# Fitting a nanobody to a strand-and-loop site on RimK

The site on 30S ribosomal protein S6 modification protein RimK from Kiloniella posed a problem of mixed chemistry. Its strands and loops placed aromatic rings and prolines beside charged side chains and exposed backbone. A binder had to cover the nonpolar surface without leaving buried polar groups short of partners.

Target sequence: MKTKKRKIIEIGWREYVSLPEFQIEHVKAKIDSGARTSALHAEEITPFDQDGISFVSFLIPFIGCEKGMRCSAKIVDRRPIKNTGGVAEERYIVKTPLILGNEHWPVEVSLTSRQSMRFPLIIGRTAIREKGFLLNPGRSYLSGRPGYISPQPE

Starting nanobody (VHH): QVQLQESGGGLVQAGGSLRLSCAASGTIDALTRMGWYRQAPGKQREWVAGIYGLGTLQYADFVKGRFTISRDNAKNTVFLQMNSLKPEDTAVYYCNRRHFLEPPGDSPWGKGTQVTVSS

Predicted complex (target, then binder):
Amino acid sequence: MKTKKRKIIEIGWREYVSLPEFQIEHVKAKIDSGARTSALHAEEITPFDQDGISFVSFLIPFIGCEKGMRCSAKIVDRRPIKNTGGVAEERYIVKTPLILGNEHWPVEVSLTSRQSMRFPLIIGRTAIREKGFLLNPGRSYLSGRPGYISPQPE
Amino acid sequence: QVQLQESGGGLVQAGGSLRLSCAASGTIDALTRMGWYRQAPGKQREWVAGIYGLGTLQYADFVKGRFTISRDNAKNTVFLQMNSLKPEDTAVYYCNRRHFLEPPGDSPWGKGTQVTVSS
């Protein structure tokens, strides 16, 4: 009788990932089990309302675009989040698909202008546990490149 | 497979407003972008605005706050509210569906809806 084997997906402490709704391709992300919520570096973070729905407008610099990319995403939450130094910052939280290896799923991402550009994207515990990843702190880039993100051809 | 039907175009004077609609058949998932494009006679088709499966919005620079893209999930319909229209906005407006894991050349186009802005 064959036993059904569970798939365990091992990931390194840093991986290349994509955030297709923000047109972020193959960005180096730190996998940080010490952070609850993922964080994305963004600039000019400005809330607004449209049709009774709260949005945040933000600029994503240094991501494959001549002038950076301005996006507006729904605010799903706003909460204080501590940085590495322990100082809390009020951040807007958005929800967006993350692609890592052959996996894709919606994740919550906080927006901050204080993120190190060495790792403009930090992937936190809530994103990691959604897919049952096993983090290997001694390895890097185990998941390879994410799938192709189709740019606008026009 | 996926069918797109644009509507809401027409003739309007400069400064006026129009609301375009795009009804889409099929499933729209989190990896899907719905977008508006336009093409004036003798010009290349240009992107206007986009809305993604989880509601992220993007606009071309020339929109400058005049247009607003939105979606009715219950009816699988995407809208483009166009305010402060200018004669240079005259074009055929097209709705398009893209999936980020699919090659861009395979995305279907609708038939378009004519927008004419008189001075």

Nothing was measured; all structures and outcomes were computed. Residues were numbered sequentially along each chain, with no antibody numbering scheme. Each mutant was made from the running best and compared with it.

## 1. L57W

The binder's L57, in CDR2, lay against target F55 and shared a backbone hydrogen bond with target S72. Predicted affinity for the L57W variant went down, and the starting design remained the running best.

W57 kept these interactions and also packed against target F48 and S72. Elsewhere, binder Q58 reached target M69, while framework residue T68 left target Q50. The bulky indole may have shifted the binder enough to outweigh the added contact.

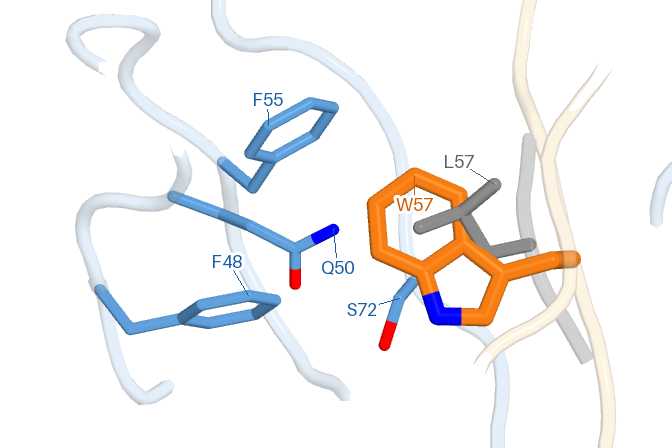
L57W beside target F48, Q50, F55 and S72, with the old side chain in gray, the new one in orange and target residues in blue. Only one of the repeated predictions is pictured each time, with dashes for its possible hydrogen bonds; a bond that most other predictions lack is treated as absent in the text.

## 2. T56D

T56, in CDR2, hydrogen-bonded to target E21 and packed against it and neighbouring F22. In the prediction, the T56D variant engaged the target far less strongly than the running best did, and it was dropped.

No reliable bound structure emerged. A likely cause was that a hydroxyl able to donate a hydrogen bond to the glutamate had become a carboxylate that would repel it.

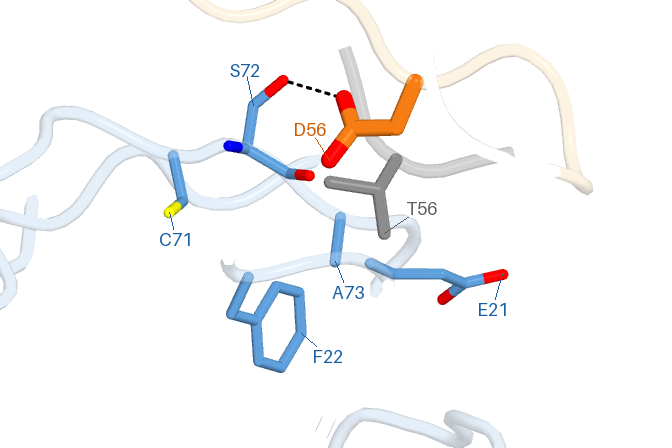
T56D with target E21, F22, C71, S72 and A73.

## 3. L31P

L31, in CDR1, rested on target P97 and H104. The L31P variant's predicted engagement with the target faded sharply, so leucine stayed.

The mutant could not be placed with confidence. Proline has less reach than leucine and restricts the backbone, so it may have both removed packing and distorted the loop.

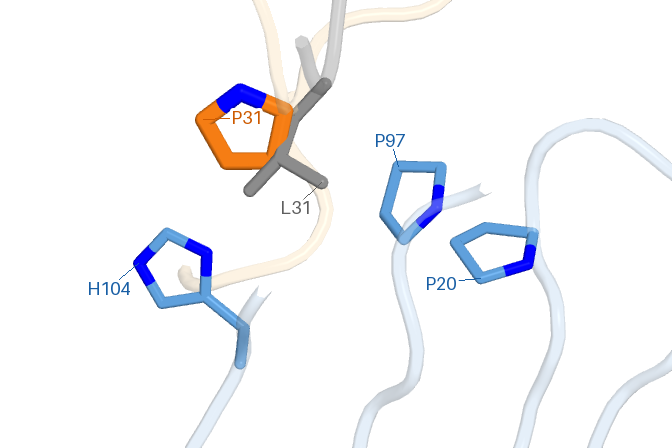
L31P with target P20, P97 and H104.

## 4. G55D

G55, in CDR2, only grazed target E21, F55, S72 and K74. Carrying G55D, the nanobody was predicted to be a much weaker binder than the running best, and glycine was retained.

The bound geometry was uncertain. Although target K74 offered a possible charge partner, aspartate may have crowded the interface, repelled target E21 or strained a turn suited to glycine.

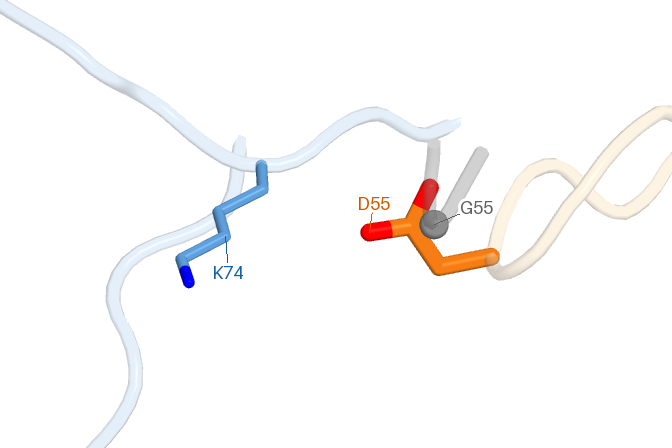
G55D with target K74.

## 5. Y52I

Y52, in CDR2, leaned on target E21 and hydrogen-bonded to target Q23. Predicted affinity for the Y52I variant fell steeply, and the substitution was discarded.

There was no dependable pose to inspect. Isoleucine branches at its beta carbon, and bulk so close to the backbone may have disturbed the shape of CDR2.

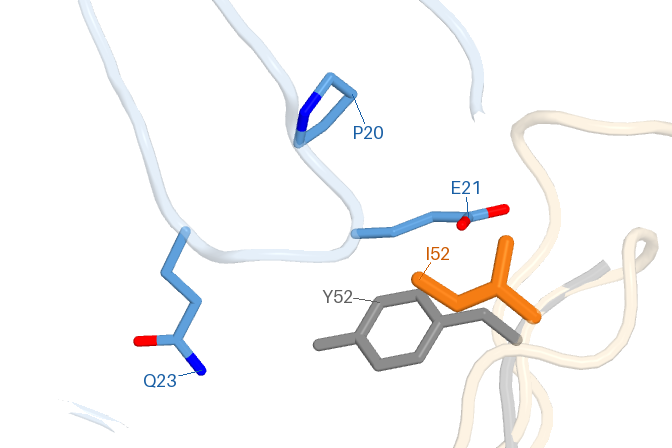
Y52I with target P20, E21 and Q23.

## 6. L57D

This substitution replaced the CDR2 leucine that covered target F55 and paired with the backbone of target S72. The L57D variant was modelled as engaging the target far less strongly than the running best did, and it was not kept.

No convincing complex was obtained. Placing a carboxylate against a phenyl ring probably sacrificed hydrophobic contact and stripped water from a charge without compensation.

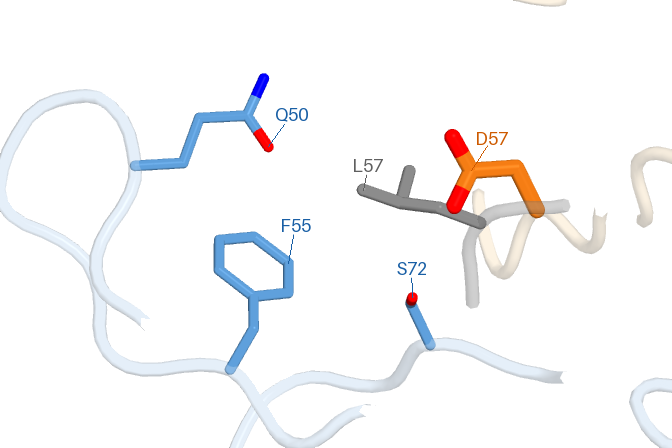
L57D with target Q50, F55 and S72.

## 7. A30F

A30, in CDR1, made only glancing contact with target E21 and P97. The A30F variant's predicted engagement with the target intensified, and it became the running best.

F30 packed against target P97, W105 and P106. Binder P104 also met target Y148, while binder L54 lost its packing against target E21 and binder F100 left target I99 and I149. The phenyl ring plausibly suited the proline and tryptophan rings, a patch that alanine was too short to cover.

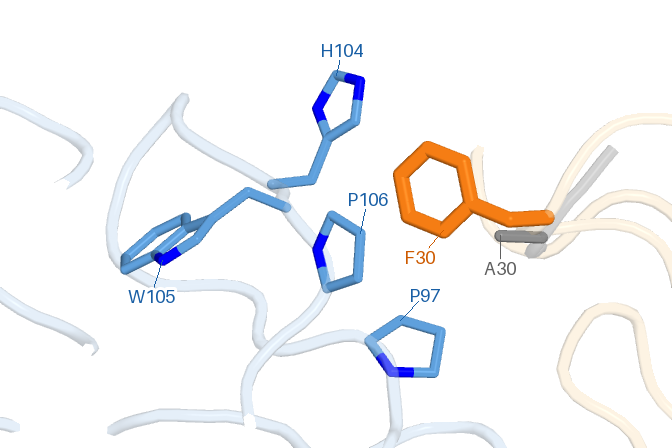
A30F with target P97, H104, W105 and P106.

## 8. G53L

G53, in CDR2, hydrogen-bonded through its backbone to target E21. With G53L added to A30F, the nanobody was expected to be a weaker binder than the running best, so glycine stayed.

L53 found no lasting contact with the target. Its neighbour L54 also lost its backbone hydrogen bond to target E21 and its packing against target P106. The added side chain probably reshaped the turn that presented backbone groups to the glutamate.

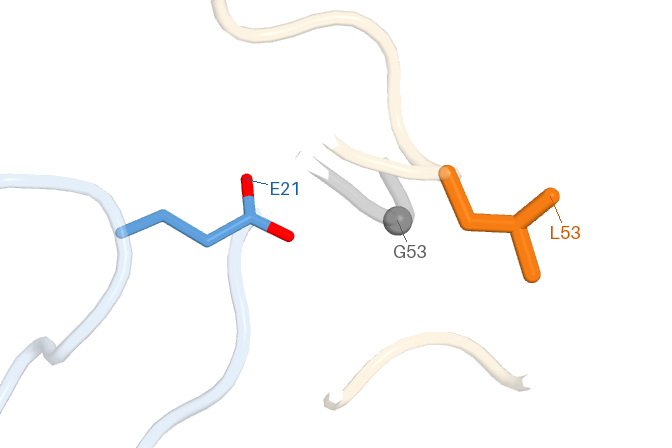
G53L with target E21.

## 9. Y52A

The binder's Y52 still packed against target E21 and hydrogen-bonded to target Q23. Predicted affinity for the Y52A variant went up, making A30F/Y52A the running best.

A52 kept the contact with target E21 but gave up the hydrogen bond, and binder P104 parted from target Y148. These losses did not explain the gain. A small residue may have let CDR2 settle in a way that branched isoleucine did not, although Y52I had been tried without A30F.

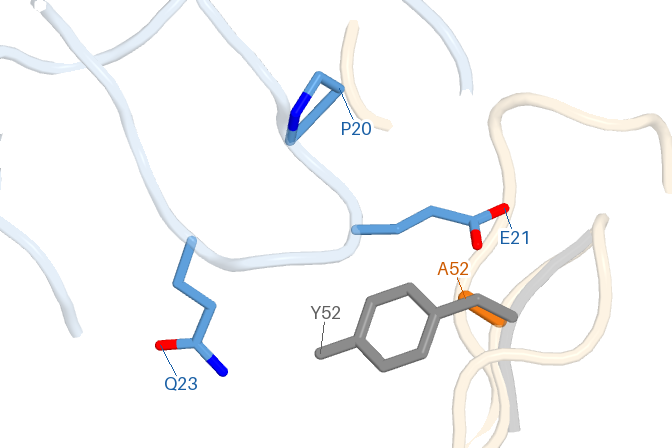
Y52A with target P20, E21 and Q23.

## 10. F30D

F30, in CDR1, covered target P97, W105 and P106. The F30D variant was computed to engage the target about as strongly as the running best did, and phenylalanine was retained.

D30 touched only target P97. Binder G55 and T56 gained backbone hydrogen bonds to target E21, and binder L31 reached target P20. Meanwhile, binder T68, F100 and L101 lost contact with target Q50, E21 and H104, respectively. The new interactions may have offset the lost packing, which suggested that a ring at position 30 was not essential in this background.

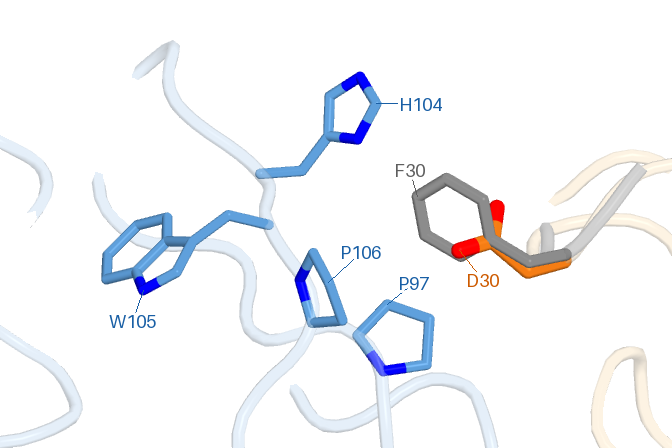
F30D with target P97, H104, W105 and P106.

## 11. L57D

In the A30F/Y52A binder, L57 still lay on target F55 and bonded to the backbone of target S72. The L57D variant's modelled engagement with the target faded severely, and leucine was kept.

Once again the pose was unresolved. The same result in both backgrounds supported the inference that this nonpolar contact tolerated a negative charge poorly.

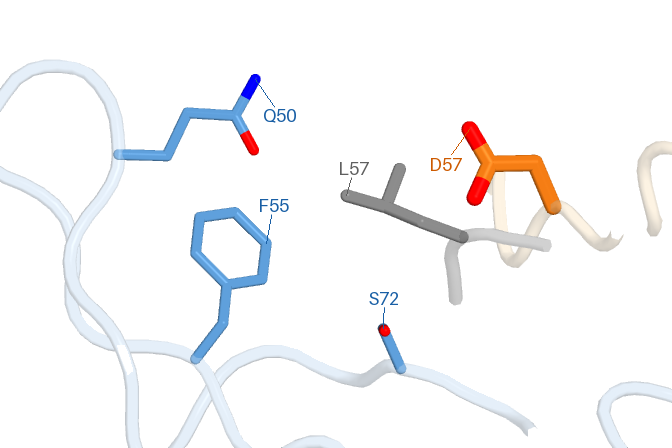
L57D with target Q50, F55 and S72.

## 12. P103T

P103, in CDR3, sat against target Y148. Carrying P103T, the nanobody was predicted to bind about as well as the running best, which stayed unchanged.

T103 made no persistent target contact. Losing the proline's packing at no evident cost suggested that it had contributed little.

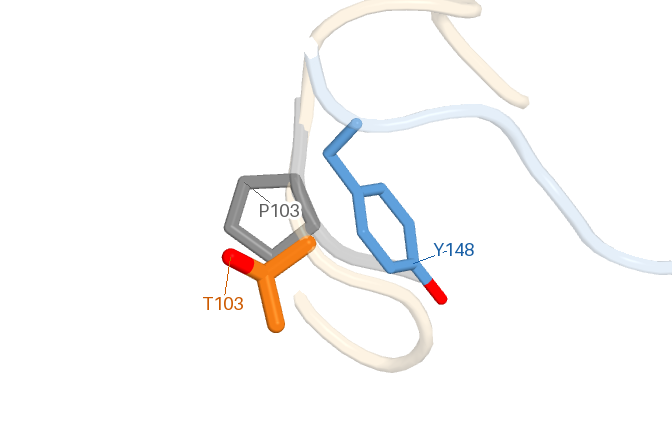
P103T with target Y148.

## 13. L54I

L54, in CDR2, nestled among target E21, K95, T96 and P97, with its backbone hydrogen-bonded to that glutamate. Predicted affinity for the L54I variant dropped greatly, and the mutant was set aside.

I54 kept the same partners and the hydrogen bond, so the contacts left the loss unexplained. Moving the branch nearer the backbone may have strained the turn or worsened the fit.

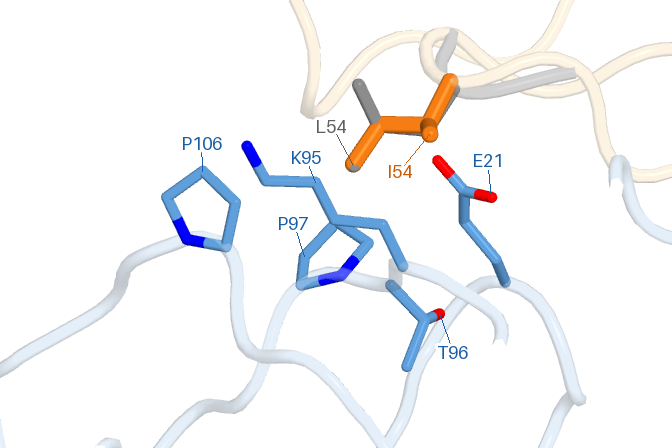
L54I with target E21, K95, T96, P97 and P106.

## 14. P103V

Valine replaced the CDR3 proline that rested on target Y148. The P103V variant was predicted to engage the target about as strongly as the running best did, and it was not carried forward.

V103 preserved the contact that threonine had lost. Their similar outcomes implied that this packing mattered little either way.

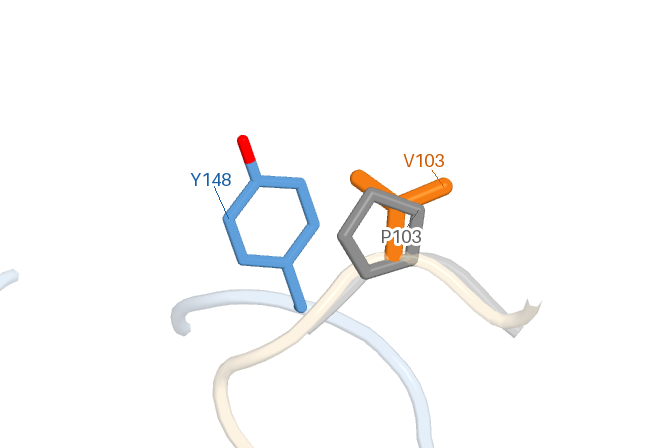
P103V with target Y148.

## 15. P104N

P104, in CDR3, had no stable target contact in the running best. The P104N variant's predicted engagement remained roughly steady, and proline stayed.

N104 likewise found no regular partner. The position probably lay too far out for this change in polarity to matter.

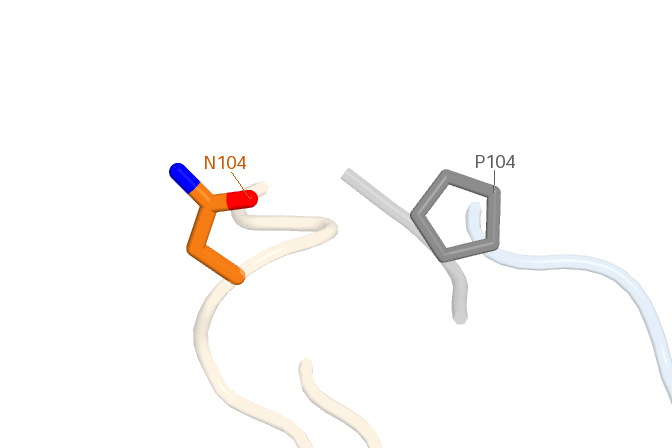
P104N, with the old binder laid onto the new pose and no target residue near enough to be drawn.

## 16. T56H

T56, in CDR2, hydrogen-bonded to target E21 and now packed against target E21, F22 and C71. Carrying T56H, the nanobody was expected to be a far weaker binder than the running best, so threonine was kept.

H56 touched target E21, F22 and S72 but lost the hydrogen bond. Binder Q58 lost its hydrogen bond to target Q23 and its contact with target C71, although binder Y59 gained a hydrogen bond to target Q50. Taken with T56D, this suggested that the position favored a small, neutral hydrogen-bond donor.

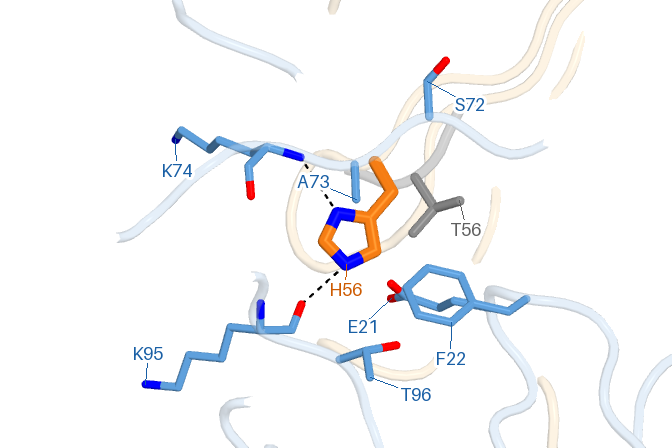
T56H with target E21, F22, S72, A73, K74, K95 and T96.

## The resulting design

The best design overall was A30F/Y52A. It was predicted to bind far better than the starting nanobody, and its interface was modelled with confidence.

Final sequence: QVQLQESGGGLVQAGGSLRLSCAASGTIDFLTRMGWYRQAPGKQREWVAGIAGLGTLQYADFVKGRFTISRDNAKNTVFLQMNSLKPEDTAVYYCNRRHFLEPPGDSPWGKGTQVTVSS

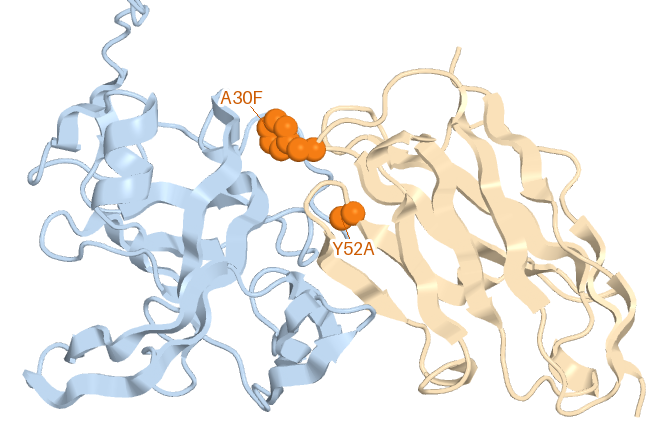
The whole final complex, with the target in pale blue, the binder in pale orange and the side chains of A30F/Y52A as orange spheres.

## What the predictions favored

The predictions favored an interface carried by CDR2, fitted around target E21 and paired with the backbone of target S72. The preferred binder residues were small alanine at 52, glycine at 53 and 55, leucine at 54 against target K95 through P97, threonine at 56 to bond with target E21, and leucine at 57 over target F55.

In CDR1, they favored leucine over proline at 31 and phenylalanine over alanine at 30, both beside target P97, though aspartate at 30 did about as well once A52 was present. CDR3 positions 103 and 104 tolerated the substitutions tried, without gain.

The binder changes to avoid were beta-branched isoleucine at 52 or 54, bulk at 53, aspartate at 55 through 57, histidine at 56, tryptophan at 57 and proline at 31. Overall, the predictions favored preserving the close fit of CDR2 over simply adding contacts.